# Mutating an antibody Fv against an archaeal acylphosphatase

The site on this acylphosphatase mixes greasy helical side chains with charged residues and glycine-rich loops. A binder had to cover the nonpolar patches without stranding the polar groups between them. All structures and effects described here are predictions from a structural model, plausible but untested by experiment.

Target sequence: MILCKLIASGRVQGVNYRWFVRRQAVALGIRGYVKNLPDGTVEIVAEAESAEVMQKFKAAIARKAKDWGPLSASGGKGPLSVGQKVGPQVETLQTVHEAENKAPAYSSFEIAR

Starting Fv: VH: QVQLVQSGAEVKKPGSSVKVSCKASGGNFRDYRISWVRQAPGQGLEWMGWITPYFDYANYAQKFQGRVIITADESSNTAYMELNSLKSEDTAVYYCAKDFDMYGSYDEDEDDGPIDIWGQGTMVTVSS VL: DIVLTQTPLSLPVSLGDQASISCRSSQSLLLSDGYDSLHWYLQKPGQSPKLLIYKASNRASGVPDRFSGSGSGTDFTLKISRVEAEDLGVYFCSQIYEYPKITFGAGTKLELK

The predicted pose of the binder on its target:
């Protein structure tokens, strides 16, 4: 298991970003949590079975607002919904800690408050 | 309206392999997570693994690790499950099911894993 | 692995009876948002399973209101207020709390006396 602590900066609060992060984590079988921080950033703790899975996750959640188009436009619901005019825009995604562990520390991926 | 249509029944000898197909229609296949679940005669349901076509990534139940290969072909909207080194206890109905949509509701609904759309099932019989 | 234990394994009823089926989890399925990751299915003979109840208590589309789910944490119950002939079959509970794994209870056969 690979455990990472990530900090996302940019337009990442109040724009459904934590919800989007959780959906990507569930799709990849990642455990951990995503949480708004008081400084306007988002903390993400992710536990993945391999470095390959972790890299897929980092790429998915680091997308710029303009890169969120086809998934939200292709008949599914994207990060933007009816009544919401601006989506997430990740300016940086920083890995602040990375460790290898032998057993899972988390049982699910949750939005922390 | 999403539908999953599976390939037909198969009879196999011990030691051989089987590859079951699951064709999706009526949605965005790329965004799905497709699970494979089997049911031996008179028995319960057993999850085998899943694939996420968007990421081209499969995950397997520990019991099947090393014997099962799950793949997806976006050009045909088809997922595949291949089970190798077949034994008589592998005789079962094999289901594909959509258990998750990566881009479900972002506002209110959490679609965090109930299998809601199932294929019709594929009977695989392993006998000598 | 999370183990789901269903009781009873067989439930003989008369039409019009109330039926109650239990599912017990080896560990809590309660998520931090207050929902439980526990779902109920009905499988009629020769058919694929069909979703009845999701997140412990929510009826799936088209499911009659005589079906209700309750419970939280480790103990869950499915109730049928008045059993009809179309309700006969095998009921399974399932969970996806332990990512990426999905597990099922052994099933409860609802059958006529």
């Amino acid at each position: 298991m690979i455990l990472c602590k990530l900090i996302a900066s940019g337009r990442v609060q109040g724009v459904n970003y934590r919800w989007f992060v959780r959906r990507q984590a569930v799709a990849l079988g990642i455990r951990g949590y995503v949480k708004n921080l008081p400084d306007g950033t988002v903390e993400i703790v992710a536990e993945a079975e391999s470095a390959e899975v972790m890299q897929k996750f980092k790429a998915a959640i680091a997308r710029k607002a303009k890169d969120w188009g086809p998934l939200s436009a292709s008949g599914g619901k994207g990060p933007l919904s009816v009544g919401q005019k601006v989506g997430p825009q990740v300016e940086t995604l920083q890995t602040v800690h990375e460790a290898e562990n032998k057993a899972p520390a988390y049982s699910s991926f949750e939005i922390a408050r | 309206q999403v539908q999953l249509v599976q390939s037909g029944a198969e009879v196999k000898k011990p030691g051989s392999s089987v590859k079951v197909s699951c064709k999706a229609s009526g949605g965005n296949f790329r965004d799905y997570r497709i699970s494979w679940v089997r049911q031996a005669p008179g028995q319960g349901l057993e999850w085998m693994g899943w694939i996420t076509p968007y990421f081209d990534y499969a995950n397997y139940a520990q019991k099947f690790q090393g014997r099962v290969i799950i793949t997806a072909d976006e050009s045909s909207n088809t997922a595949y499950m291949e089970l190798n080194s077949l034994k008589s206890e592998d005789t079962a109905v094999y289901y594909c099911a959509k258990d998750f949509d990566m881009y479900g509701s972002y506002d209110e609904d959490e679609d965090d894993g109930p299998i809601d759309i199932w294929g019709q099932g594929t009977m695989v019989t392993v006998s000598s | 692995d999370i183990v789901l234990t269903q009781t009873p394994l067989s439930l003989p009823v008369s039409l019009g009876d109330q039926a109650s089926i239990s599912c017990r989890s080896s560990q809590s399925l309660l998520l931090s948002d207050g929902y439980d990751s526990l779902h109920w299915y009905l499988q009629k003979p020769g058919q694929s399973p069909k979703l009845l109840i999701y997140k412990a208590s929510n009826r799936a589309s088209g499911v009659p209101d005589r079906f209700s789910g309750s419970g939280s944490g480790t103990d869950f119950t499915l109730k049928i207020s008045r059993v009809e002939a179309e309700d006969l079959g095998v009921y399974f509970c399932s969970q996806i709390y332990e990512y990426p794994k999905i597990t099922f209870g052994a099933g409860t056969k609802l059958e006529l006396k």

Residues are numbered sequentially along each chain, not by an antibody numbering scheme.

## Trial 1

The binder was altered by heavy Y54G/Y103L and light L31F/D33S. Both tyrosines had hydrogen-bonded to target R63, and heavy Y103 also lay against target F20 and L71. Light L31 had grazed target S108 and E110, while light D33 had no lasting contact.

The predicted grip was greatly loosened, and no reliable pose emerged. Removing both partners of target R63 may have contributed.

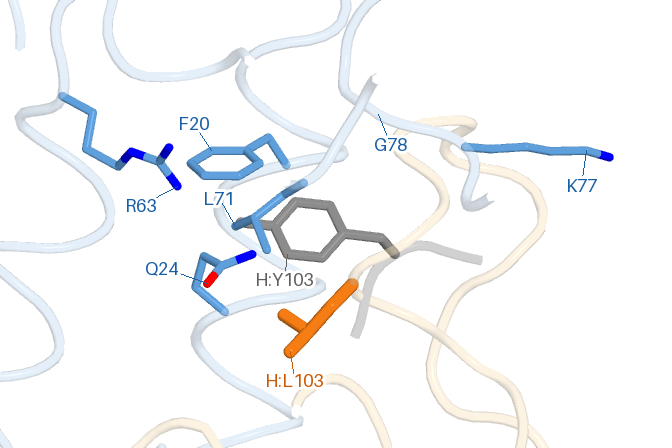
Heavy Y103L near target F20, R63 and L71, overlaid on the earlier pose, with the old side chain gray, the new one orange and the target blue. The close-ups each come from a single predicted structure, whose polar contacts are dashed; the text follows the consensus of the predictions, so the two can differ.

## Trial 2

This trial combined heavy N59R/D101E/Y103I with light L31R. Heavy N59 had hydrogen-bonded to target E49, and the heavy D101 backbone to target R23; heavy Y103 and light L31 sat as before.

Predicted binding was severely impaired, leaving the placement uncertain. Isoleucine lacks tyrosine's ring and hydroxyl, a possible cause among four simultaneous changes.

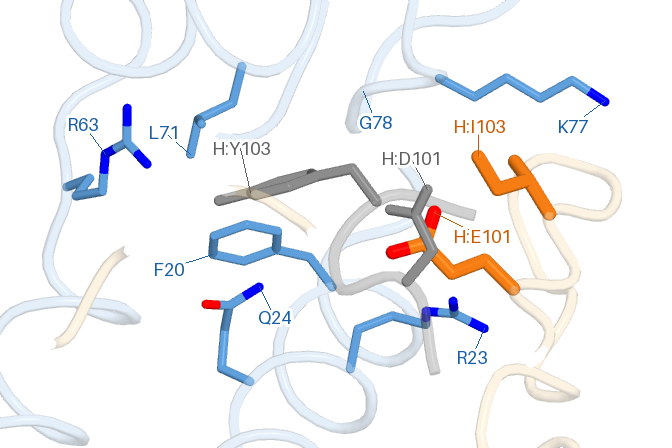
Heavy Y103I/D101E near target F20, R23 and R63, overlaid on the earlier pose.

## Trial 3

Heavy M102T/S105A/Y106L changed CDR-H3. Heavy M102 had touched target A27 and bonded through its backbone to R23. Heavy S105 had brushed target W19 and K77, and heavy Y106 had covered target W19 and K77–P79.

The set was a major predicted setback, with no dependable pose. The smaller side chains perhaps covered this surface poorly.

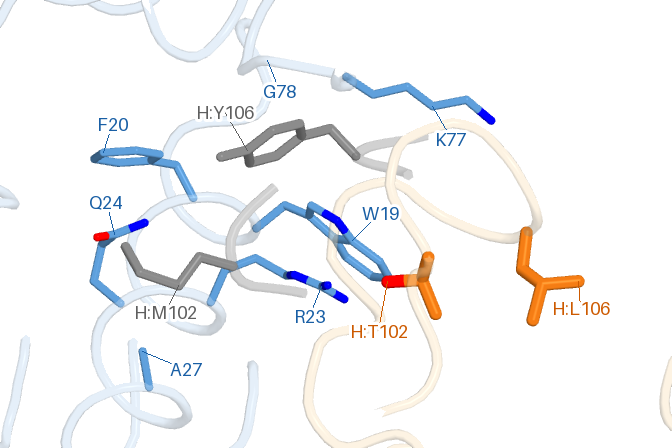
Heavy Y106L/M102T near target W19, R23 and A27, overlaid on the earlier pose.

## Trial 4

The binder received heavy R33F/Y57R/F100W/G104K. Heavy R33 had bonded to the target V26 backbone, and heavy Y57 had met target L28, V53 and E49. Heavy F100 had rested on target R23, V26 and A27, and heavy G104 had skimmed target R23 and K77.

The modelled grip stayed about as it was, and the starting design remained the incumbent. The pose shifted: heavy F33 lay on target R23, heavy R57 bonded to the target A27 backbone, and heavy D31 paired with target R63. Heavy W100 and K104 made only glancing contact, and heavy T52 and F55 lost hydrogen bonds, so gains and losses apparently cancelled.

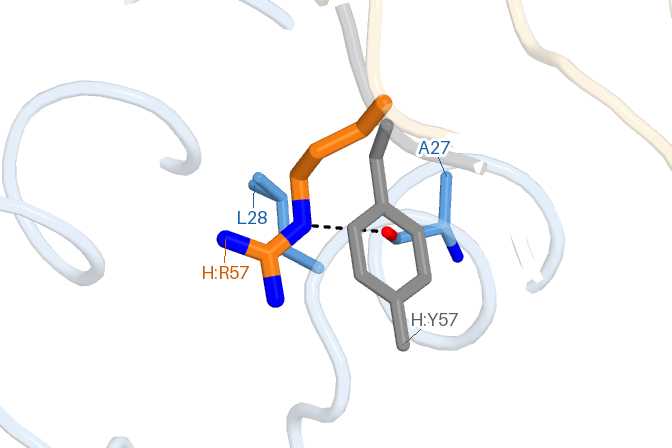
Heavy Y57R near target A27 and L28, with the old binder overlaid on the new pose.

## Trial 5

The mutations were heavy Y57V/D107S and light Y99L. Heavy Y57 had packed against target L28 and V53 and hydrogen-bonded to E49, and heavy D107 had grazed target W19. Light Y99 had lain on target R31, bonding to it through its backbone.

Predicted binding improved, and this variant became the incumbent. Light L99 kept that bond, nestled against target V26, S108 and F109, and added a backbone-to-backbone bond with target S107. Heavy V57 met target L28 and K56, while heavy S107 made no steady contact. Compact aliphatic groups may have allowed a closer fit, outweighing the lost bonds to target E49.

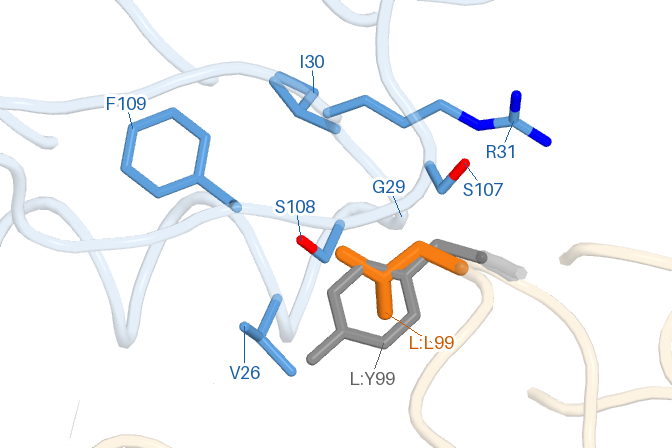
Light Y99L among target V26, R31, S107, S108 and F109.

## Trial 6

Heavy T52A/E110D shortened two side chains. Heavy T52 had hydrogen-bonded to the target A27 backbone, and heavy E110 had contacted target R22 and I111.

The pair was a predicted improvement and was carried forward. Heavy A52 only brushed target A27, and heavy D110 had no lasting contact. However, heavy W50 settled onto target L28 and G29, and heavy N59 regained its bond to target E49. The benefit was plausibly indirect, with less bulk letting CDR-H2 seat better.

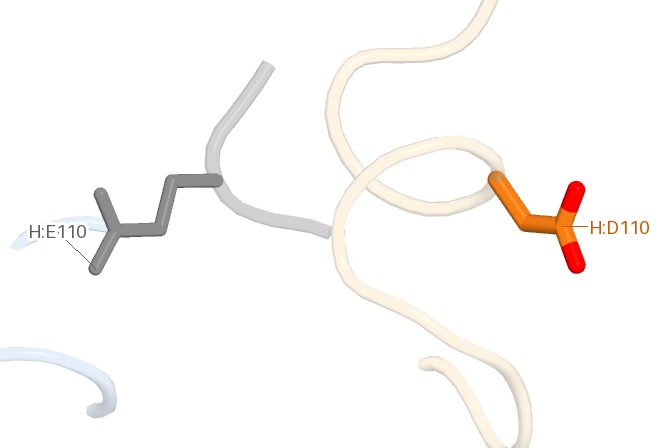
Heavy E110D, with the old binder overlaid on the new pose and no target residue close enough to draw.

## Trial 7

The binder was altered by heavy D101E/M102L. Both original residues had bonded through their backbones to target R23, and heavy M102 also touched target A27.

The predicted grip was essentially unchanged, and the incumbent stayed. Heavy L102 kept its bond and leaned on target R23 and Q24, whereas heavy E101 only grazed R23. These conservative exchanges probably left the loop much as it was.

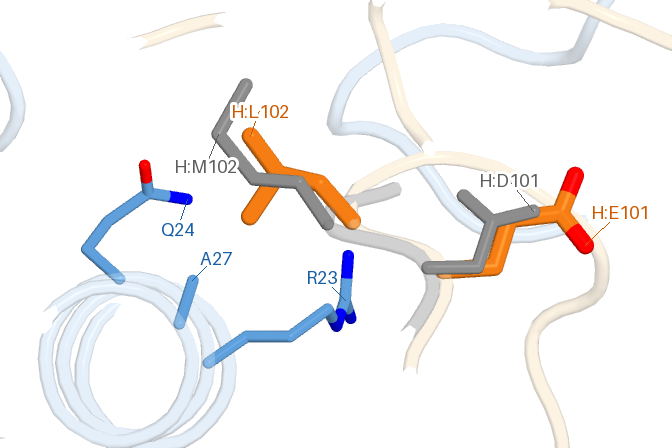
Heavy M102L/D101E beside target R23, Q24 and A27.

## Trial 8

This trial joined heavy A52Y/Y106I to light S32K. Heavy A52 had skimmed target A27, heavy Y106 had no steady contact in this incumbent, and light S32 had hydrogen-bonded to target E110 through backbone and side chain.

Computed binding was badly impaired, and no credible pose was found. Tyrosine may have crowded heavy position 52, or lysine may have been too long to replace serine's short-range bond.

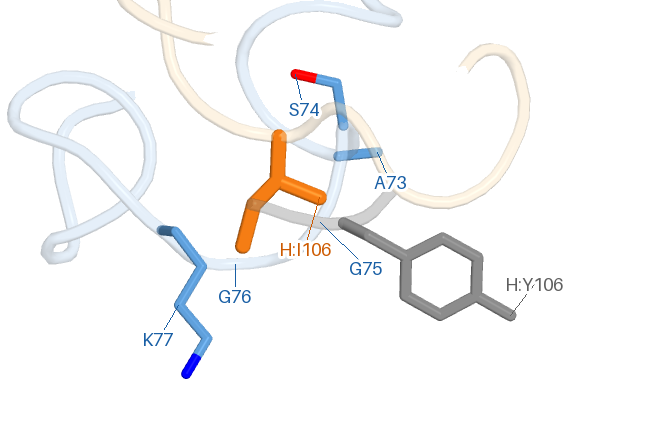
Heavy Y106I near target A73–K77, overlaid on the earlier pose.

## Trial 9

Heavy Y103L/D111L accompanied light L31I/L99P. Heavy Y103 had rested on target F20, and heavy D111 had formed a salt bridge with target R23. Light L31 had touched target E110, and light L99 had contacted target V26, G29, R31 and S107–F109.

The combination was a predicted setback. Heavy L103 made only glancing contacts, heavy L111 traded the salt bridge for packing, and light I31 stayed on target E110. Light P99 lost target V26, F109 and the S107 bond, probably in part because proline has no backbone NH to donate.

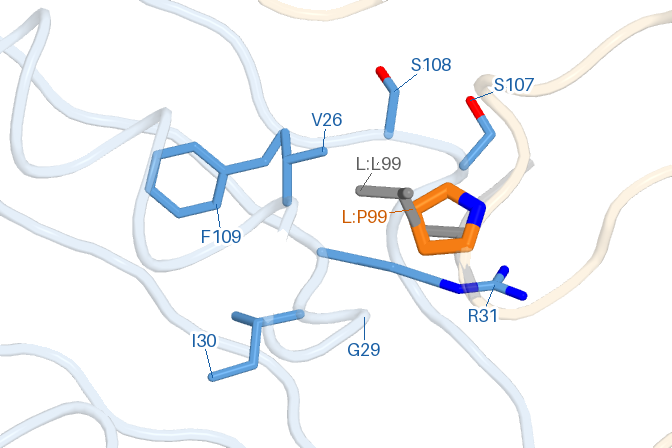
Light L99P among target V26, G29, R31 and S107–F109.

## Trial 10

The binder received heavy Y32L/D101E/M102L and light S37L. Heavy Y32 and light S37 had no steady target contacts, while heavy D101 and M102 had backbone bonds to target R23.

The modelled grip tightened, making this the incumbent. Both backbone bonds persisted, heavy L32 stayed clear of the target, and light L37 just reached target R22. Heavy R33 gained a bond to the target A27 backbone, and heavy Y103 met target P79. Since heavy D101E/M102L alone had been neutral, the gain presumably required heavy Y32L, light S37L or both, perhaps through loop positioning.

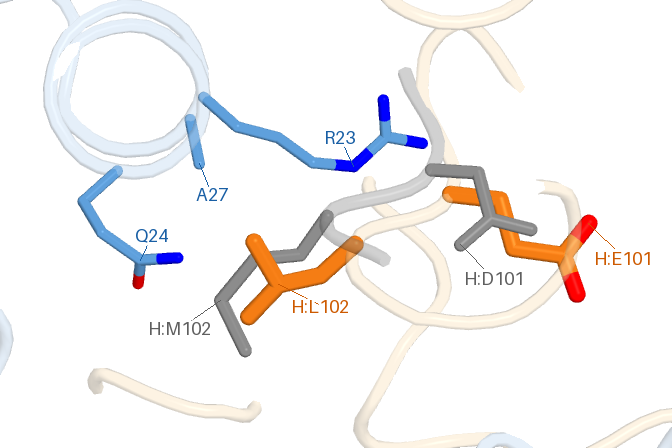
Heavy M102L/D101E next to target R23, Q24 and A27.

## Trial 11

Heavy A52I/F100Q replaced an alanine that brushed target A27 and a phenylalanine that covered target R23, V26 and A27.

Predicted binding was severely impaired, with no trustworthy pose. Isoleucine may have crowded the helix, and polar glutamine would be a poor cover for its nonpolar patch; the two effects were not separated.

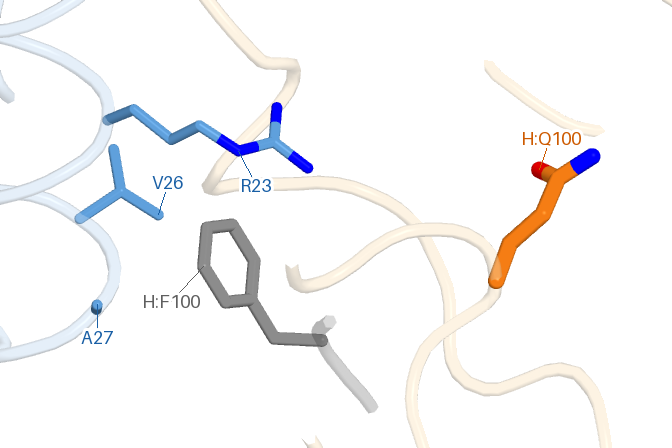
Heavy F100Q near target R23, V26 and A27, overlaid on the earlier pose.

## Trial 12

Light D33N/N58S/I96T changed three residues without steady target contacts.

The set was neutral for predicted binding and was not kept. Light L99 picked up contact with target F109, but the new residues remained off the interface, which likely explains the indifference.

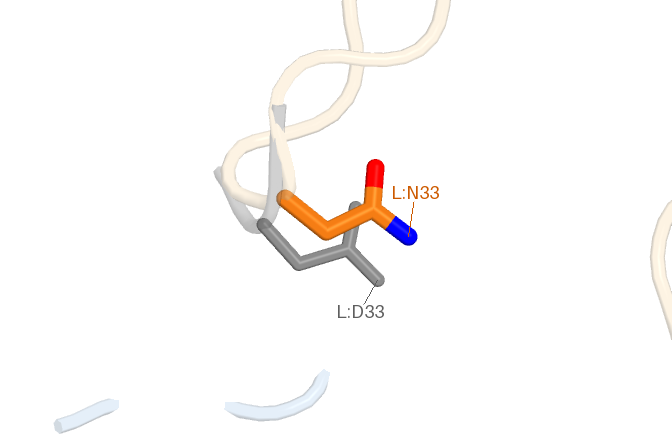
Light D33N, with no target residue close enough to draw.

## Trial 13

The binder was altered by heavy F55S/Y106M and light S32A/L99P. Heavy F55 had packed against target L28, K56 and A60, and heavy Y106 now spanned target W19, L71 and G78–S81. Light S32 had bonded to target E110 and I111, and light L99 to target R31 and S107.

The predicted grip was greatly loosened, and the model could not place the binder reliably. Stripping two aromatic rings and several hydrogen-bond donors probably weakened multiple anchors at once.

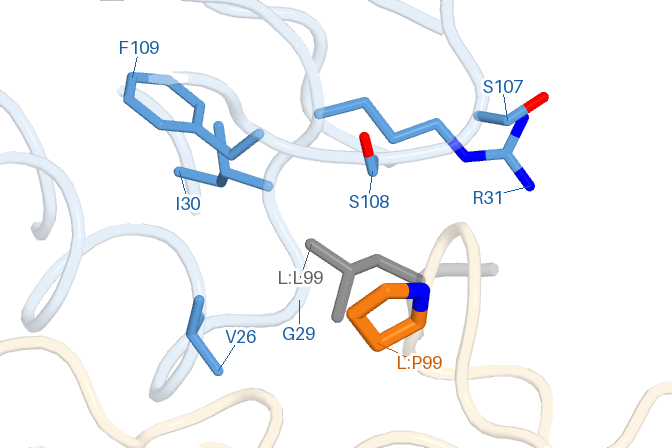
Light L99P near target V26, R31 and S107, overlaid on the earlier pose.

## Trial 14

Light Y35N/D36S replaced two CDR-L1 residues that had no lasting target contact.

Computed binding was preserved, and the incumbent stood. Neither replacement engaged the target. Heavy V57 and Y103 lost contact with target V53 and P79, respectively, at little apparent cost.

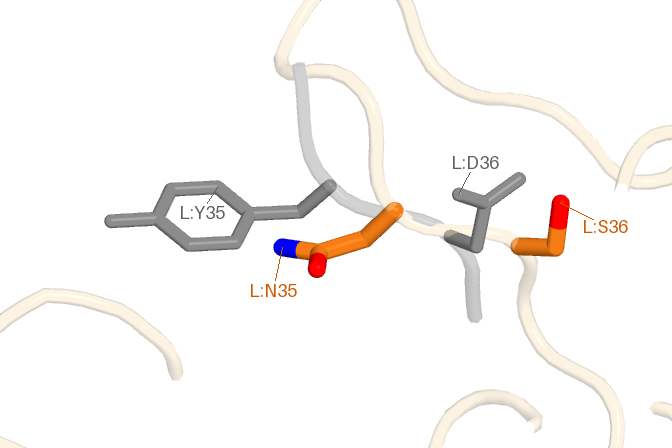
Light Y35N/D36S, with no target residue near enough to show.

## Trial 15

Light L29V/I96T trimmed two side chains that lacked steady target contacts.

The pair was a neutral change in the prediction and was not adopted. Both positions stayed off the interface, and a new hydrogen bond from light Y97 to target E110 brought no evident benefit.

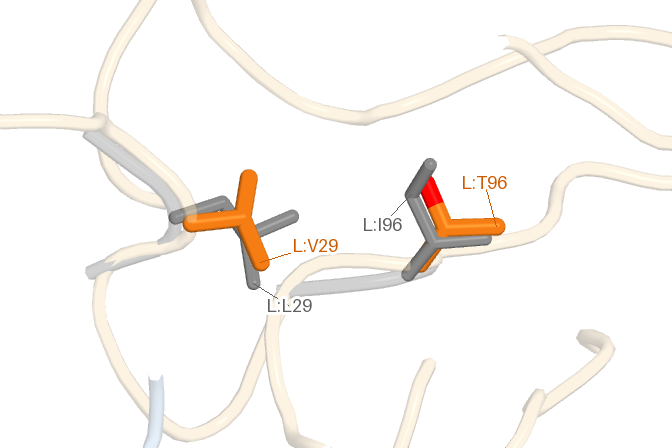
Light L29V/I96T, with no target residue within drawing range.

## The resulting design and what the target wants

The best design came from trial 10 and carried heavy Y32L/T52A/Y57V/D101E/M102L/D107S/E110D and light S37L/Y99L. It was predicted to bind far better than the start, with a confidently modelled interface.

Final Fv: VH: QVQLVQSGAEVKKPGSSVKVSCKASGGNFRDLRISWVRQAPGQGLEWMGWIAPYFDVANYAQKFQGRVIITADESSNTAYMELNSLKSEDTAVYYCAKDFELYGSYSEDDDDGPIDIWGQGTMVTVSS VL: DIVLTQTPLSLPVSLGDQASISCRSSQSLLLSDGYDLLHWYLQKPGQSPKLLIYKASNRASGVPDRFSGSGSGTDFTLKISRVEAEDLGVYFCSQIYELPKITFGAGTKLELK

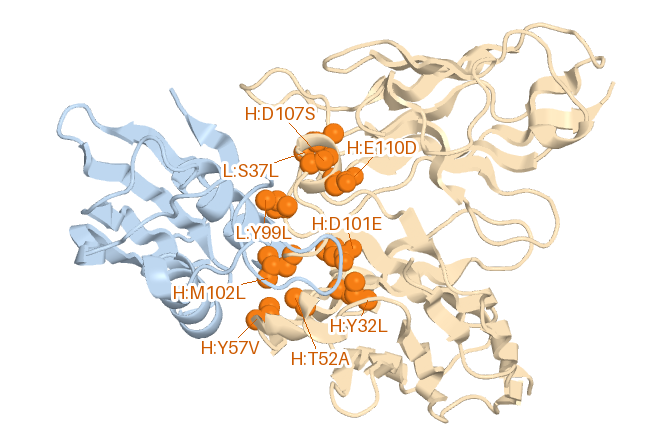
The final complex, with the target pale blue, the binder pale orange and side chains that differ from the start as orange spheres.

The predictions favored aromatic cover on the target's helices and the adjoining loop: heavy W50 and F55 around target L28, heavy F100 on target R23, V26 and A27, heavy Y103 on target F20, and heavy Y106 on target W19 and P79. Compact nonpolar residues were preferred alongside them, namely alanine at heavy 52, valine at heavy 57 and leucine at light 99.

Polar contacts completed the modelled interface. Heavy R33 bonded to the target V26 and A27 backbone, the backbone of heavy 101 and 102 held target R23, and heavy Y103 bonded to target R63. Acidic heavy D112 paired with target R22, and the small hydroxyl-bearing light S32 engaged target E110.

The predictions disfavored variants with bulk at heavy 52, aliphatic replacements at heavy 103 or 106, loss of light S32, or proline at light 99. Each of these came with other mutations, so individual blame remains an inference. Changes confined to noncontacting light-chain positions made little predicted difference.